User: A tryptophan sits on a strand of my target, the cyclophilin TM1367-like domain-containing protein from Candidatus Bathyarchaeota. What suits a nanobody to the surface around it?

Target: MAEGEFVRFLAPRSIDAIIRKLPVEGRAALYKEEVYFEIPVRLGKEKAKSTLEEGTIAFWPMGSALCIFFGKSQPYSPVNILGKITKNLKIFKKVKSGDTIKVELIS

Starting nanobody: QVQLQESGGGLVQPGGSLRLSCAASGFTDVPLPMRWYRQAPGEEREFVAFISGNAITINYADSVKGRFTISRDNGKNTLYLQMNSLKPEDTAVYFCVAWGLFIPESWGQGTQVTVSS

Predicted structure:
Amino acid sequence: MAEGEFVRFLAPRSIDAIIRKLPVEGRAALYKEEVYFEIPVRLGKEKAKSTLEEGTIAFWPMGSALCIFFGKSQPYSPVNILGKITKNLKIFKKVKSGDTIKVELIS
Amino acid sequence: QVQLQESGGGLVQPGGSLRLSCAASGFTDVPLPMRWYRQAPGEEREFVAFISGNAITINYADSVKGRFTISRDNGKNTLYLQMNSLKPEDTAVYFCVAWGLFIPESWGQGTQVTVSS
């Protein structure tokens, strides 16, 4: 189990919309050091970037997906930056394509 | 590299129906989000419909809502557009488009749809 934080001022509209839908779950898509899965949220670009730091939590508008970046790989498509993984980032190295990922508020 | 091939276009009378298909091959480890666009002569390409990789998010241009239905069969890597109640203003070349998080957008060659009396 990993923990992360949303930082609302990075993408307030995206974060508010995503929080309203939590908990969410989906099937992982894995590529290099990135994991993503679809969520039932439709959003446009919001300060979207293609250069990310390790540990970034983002939303991919083109695919309606939450993304976790756990290495140095960079997306080709721009993503809305939501926050960072704060605990146990290494667990994402064990995730396989098709695994179920659940995201829920812990407070 | 994703390769896209559209089919199913043709000539139809107003009020008629057509079903377009788009076969995808190449980098397909996961279902990609896909769109239909169209382009009439002398105009810019226009968004028609979107479907997410697992089909949990779908949306349409206002001009086609209620008449067109986007769907997909991930077992066949095929995207569909069911077009009902066709109007002359739907006349265009229809393109399927795929995007990946880590690959650039890929376009098919298009299929002609002509709605004419």

Reply: Nothing here comes from an assay: structures and binding effects alike are a model's predictions. Numbering is sequential along each chain, with no antibody scheme. Every replacement is in the binder, and each design is compared with the reference, the best so far. Initially that is the starting nanobody, whose placement on the target is uncertain.

User: What does T57Q+F102D do, in CDR2 and CDR3?

Reply: It ranks worse. Both positions become more polar, but neither version docks reliably, so contacts cannot explain why.

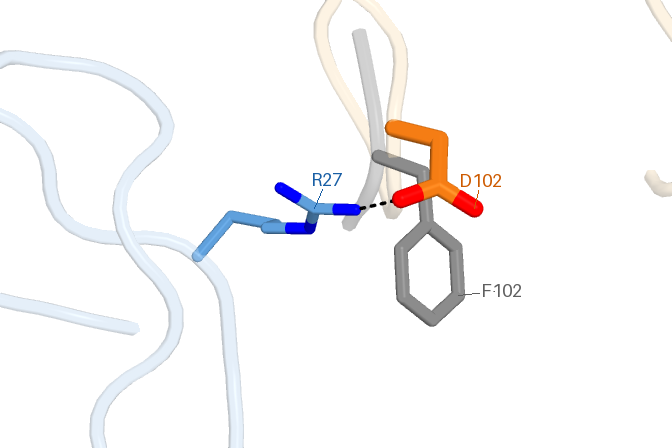
F102D near target R27, with the old binder laid onto the new pose (old side chain gray, new orange, target blue). Dashes in these pictures mark polar contacts in a single prediction; the text goes by what most predictions agree on, which may be fewer bonds.

User: And R35K+F102L, which also changes CDR1?

Reply: Predicted binding is reduced. Lysine keeps the charge and leucine stays hydrophobic, but the placement remains too uncertain to interpret.

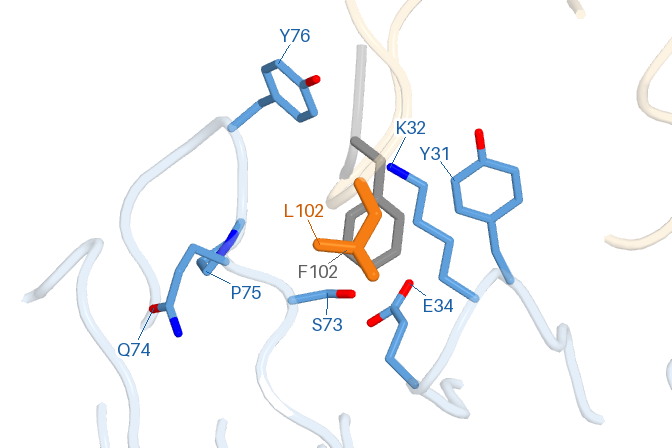
F102L with target Y31, E34 and P75.

User: F102L alone?

Reply: This also ranks worse, again without a dependable pose. The starting nanobody remains the reference.

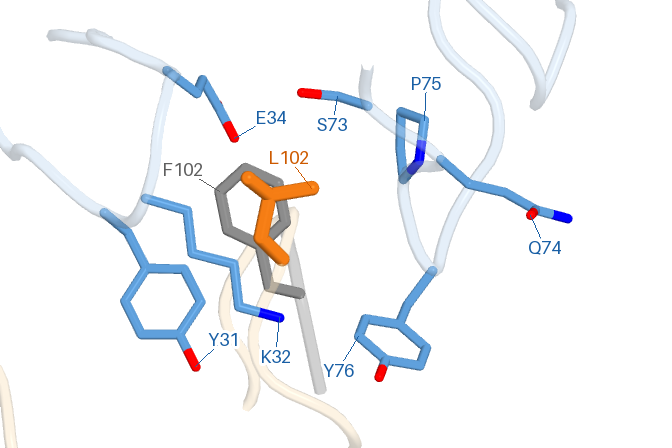
F102L near target K32, S73 and Q74.

User: What about V30H+T57V?

Reply: Predicted binding is improved, making this the reference. A defined pose emerges: H30 in CDR1 lies against target A29 and Y36, hydrogen-bonding to the latter, while V57 meets target R42 and S64. Histidine offers a polar ring that valine lacks, which may help, though the replacements share the credit.

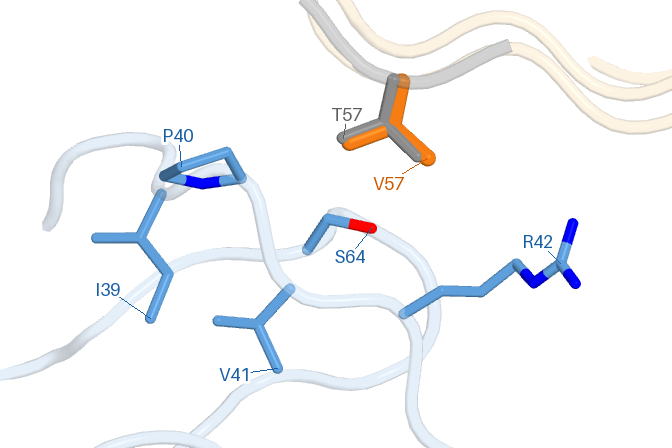
T57V with target P40, R42 and S64.

User: What does F102L do in this background?

Reply: Now it is predicted to be advantageous, and is kept. Phenylalanine touched target Y31, E34, F69 and P75; leucine keeps Y31 and E34 and trades the others for K32, S73 and Q74. Binder F27 gains target Y31, and binder W99 gains target W60, the tryptophan you mention. A hydrogen bond to the target's M62 backbone passes from binder R35 to W99. The smaller side chain may let the loops settle differently, and its value evidently depends on its background.

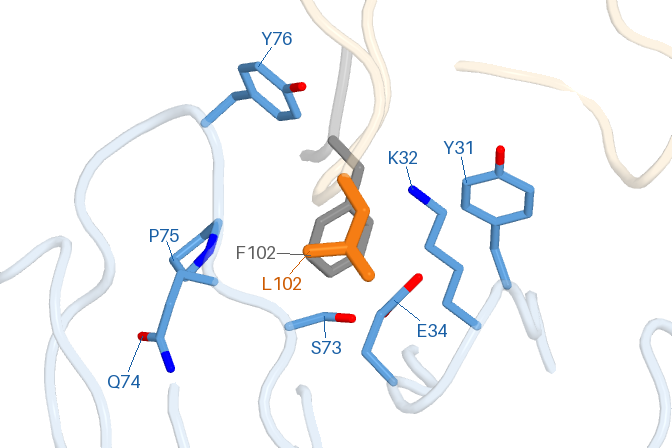
F102L beside target Y31, K32 and E34.

User: How does G100D+L101I fare in CDR3?

Reply: It ranks far worse, and the pose becomes unreliable. G100 only grazed target W60, but L101 nestled among target E34, Y36, W60, C67, F69 and P75, with a backbone hydrogen bond to Y76. A new charge or altered branching could disturb this largely hydrophobic pocket.

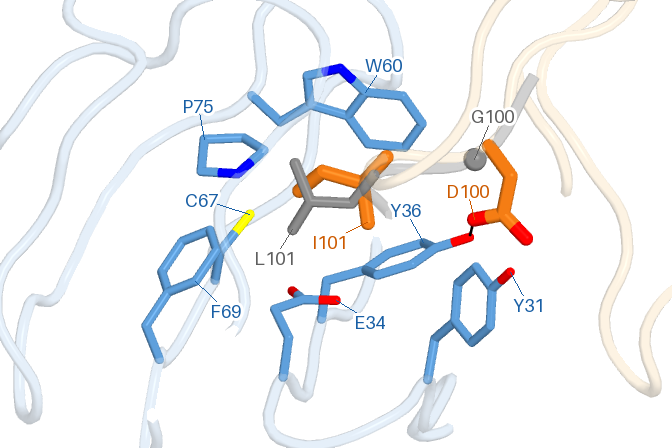
G100D+L101I with target W60, C67 and F69.

User: And V57H+L102Y?

Reply: By the model, it is far less likely to bind. V57 rested on target S64 and L102 on the patch around target Y31, and no clear pose survives. Either larger, more polar ring may fit poorly.

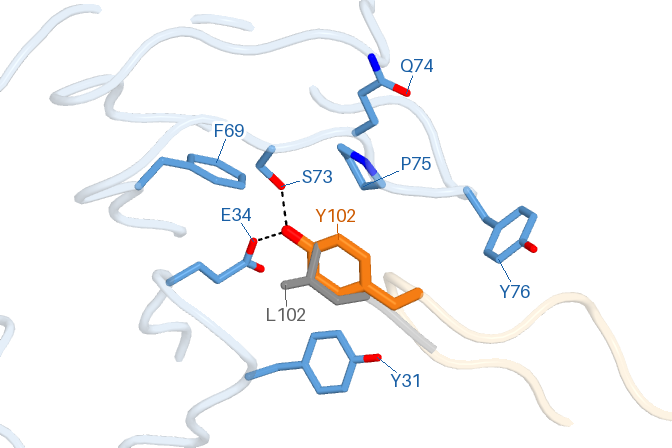
L102Y with target Y31, E34 and P75.

User: What about F27Y+D29L in CDR1?

Reply: Predicted binding is reduced. F27 lay against target Y31, and D29 brushed target L30, Y31 and S97. Neither new residue holds a steady contact, and binder S52 loses its packing against target E38. The extra hydrophobicity at 29 apparently finds no partner.

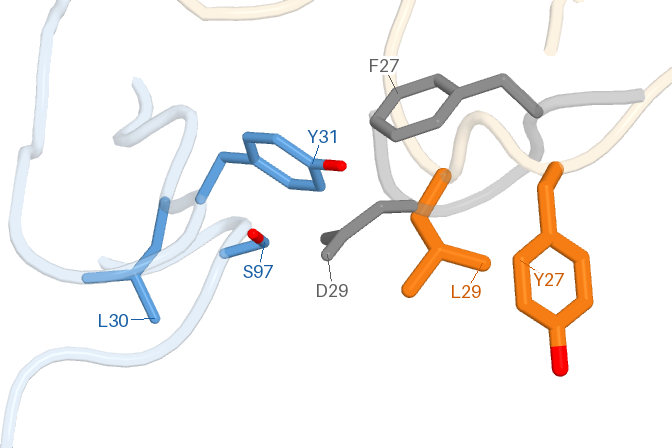
F27Y+D29L with target L30, Y31 and S97.

User: L101V by itself?

Reply: That is predicted to be severely damaging, leaving no trustworthy pose. Valine is shorter and branches nearer the backbone, so it probably cannot fill the pocket by target W60, C67 and F69 as leucine does.

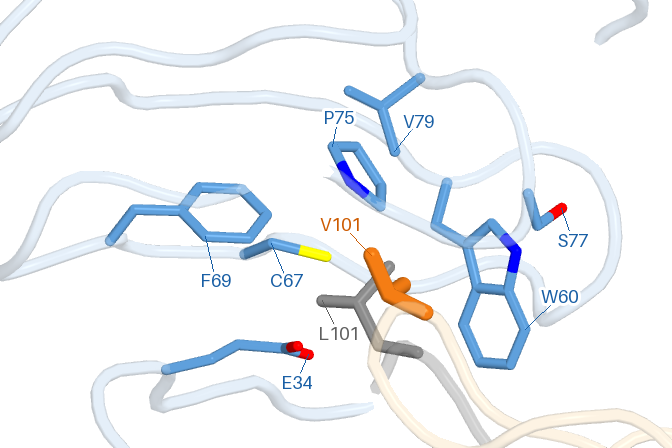
L101V with target W60, C67 and F69.

User: Next, N54Y+W99F?

Reply: It ranks better and becomes the reference. Y54 gives up asparagine's side-chain hydrogen bond to target E38, keeps the backbone one, and reaches target R27, where an aromatic ring can suit arginine's flat charged group. F99 still rests on target W60 and M62 but loses the bond to M62's backbone. Binder D29 gains a backbone hydrogen bond to target S97. Either replacement could account for the gain.

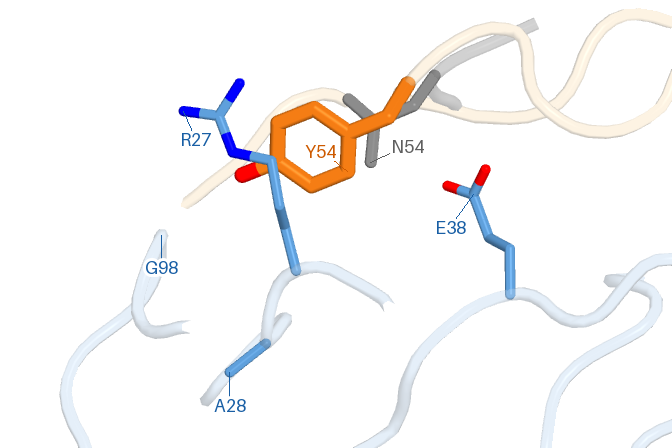
N54Y with target R27 and E38.

User: And F27Y+I103M?

Reply: Predicted binding is essentially unchanged, so the reference stays. Both positions touch target Y31 before and after, and small gains elsewhere accompany the loss of D29's bond to target S97. This makes D29L the likelier cause of the earlier setback with F27Y, although the backgrounds differ.

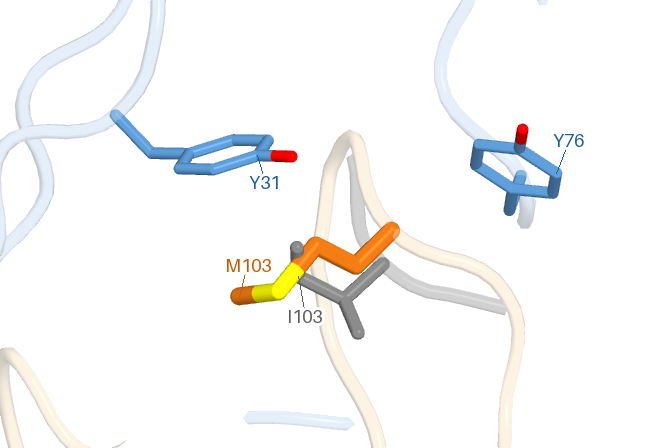
I103M with target Y31 and Y76.

User: What does G100L do?

Reply: The design is more likely to bind, by the model, and the replacement is kept. Glycine skimmed target W60, and leucine only skims W60 and S77. However, neighbouring L101 gains a backbone hydrogen bond with target S77 while losing Y36, and binder P33 and R35 gain target G63 and M62, respectively. The benefit may come from shaping CDR3 more than from direct contact.

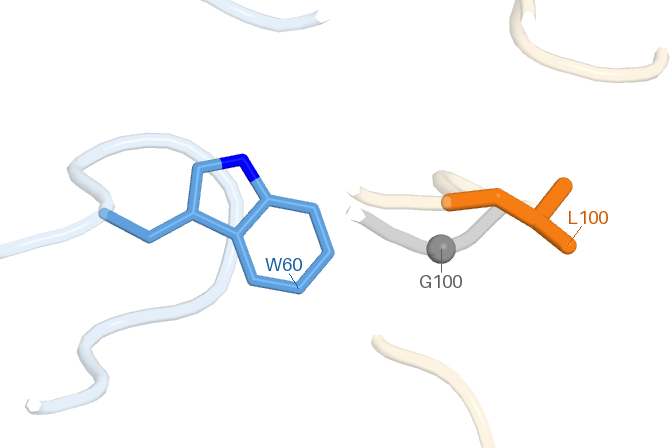
G100L beside target W60.

User: How about I56V+L102F?

Reply: It ranks worse. V56 adds target P40 to isoleucine's E38 and I39, and F102 adds target Q74 and P75. Yet binder F99 loses target W60, and L101 loses target C67 and F69. The ring may pull CDR3 out of position, consistent with leucine's earlier advantage once docked.

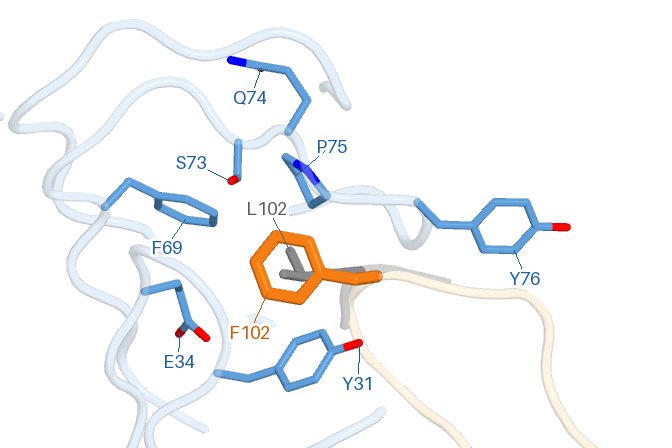
L102F with target Y31, Q74 and P75.

User: And I56M+L101W?

Reply: Predicted binding is sharply reduced. M56 keeps target E38 and I39 and adds a backbone hydrogen bond to E38. W101 reaches target V79 but loses F69 and the backbone bond with S77. Tryptophan may be too bulky for the pocket, though its effect is not isolated.

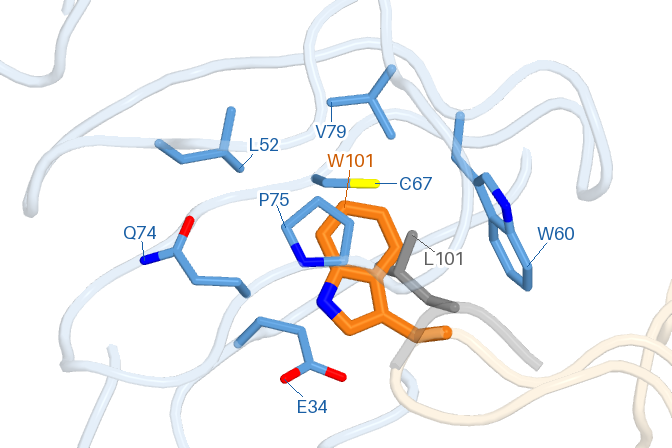
L101W with target W60, C67 and V79.

User: What about S52T+I56V?

Reply: This pair is predicted to be advantageous and is carried forward. T52 preserves serine's hydrogen bond to target E38, and V56 again adds target P40. Binder D29, F50 and V57 gain target Y31, G63 and R42, respectively. CDR2 may sit more snugly, but neither replacement can be credited alone.

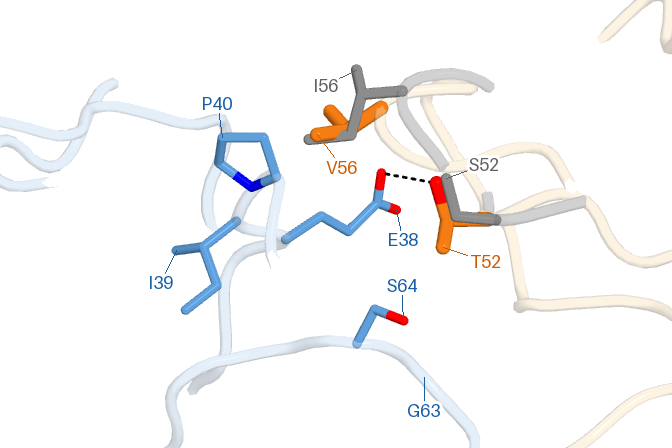
S52T+I56V with target E38, I39 and P40.

User: And R35S+Y54F?

Reply: It ranks far worse. Serine loses arginine's contact with target M62, while F54 retains tyrosine's contacts with target R27 and E38. Binder D29 loses target Y31 and S97, and H30 loses target L30. Shortening residue 35 may unsettle CDR1, although the missing hydroxyl at 54 could also matter.

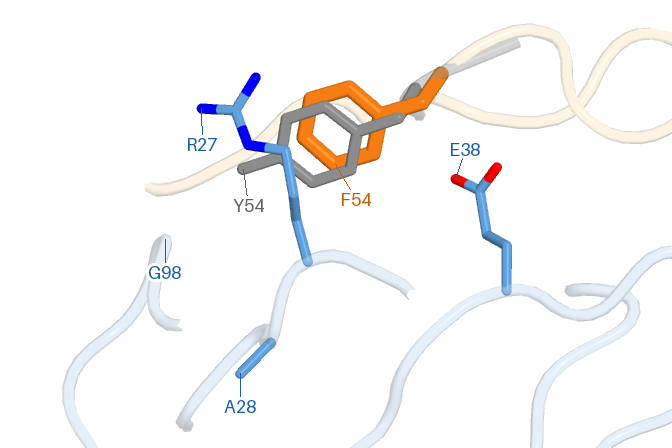
Y54F with target R27 and E38.

User: Which design is best overall?

Reply: The one combining V30H+S52T+N54Y+I56V+T57V+W99F+G100L+F102L. It ranks far better than the start, with a confidently predicted interface.

Final nanobody: QVQLQESGGGLVQPGGSLRLSCAASGFTDHPLPMRWYRQAPGEEREFVAFITGYAVVINYADSVKGRFTISRDNGKNTLYLQMNSLKPEDTAVYFCVAFLLLIPESWGQGTQVTVSS

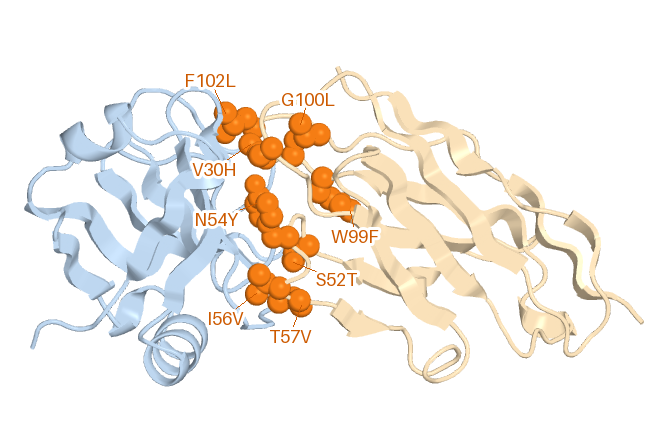
The final complex, target pale blue and binder pale orange, with side chains that differ from the start as orange spheres.

User: So what does this target want?

Reply: The predictions favor leucine at binder 101, filling the pocket of target W60, C67 and F69 while its backbone pairs with target Y76 and S77. Around it, they favor an aromatic at 99 against target W60 and M62, and leucines at 100 and 102.

In CDR2, the favored designs offer target E38 a small hydroxyl side chain at 52 and backbone hydrogen bonds from 53 and 54, with tyrosine at 54 against target R27 and valines at 56 and 57. In CDR1, they keep H30 bonded to target Y36, D29 by target S97 and R35 against target M62. Much of this support comes from paired replacements.

The clearest thing to avoid is valine at 101. With less certainty about the cause, the predictions also disfavor isoleucine or tryptophan there, aspartate at 100, aromatics at 102 once docked, histidine at 57, leucine at 29 and serine at 35.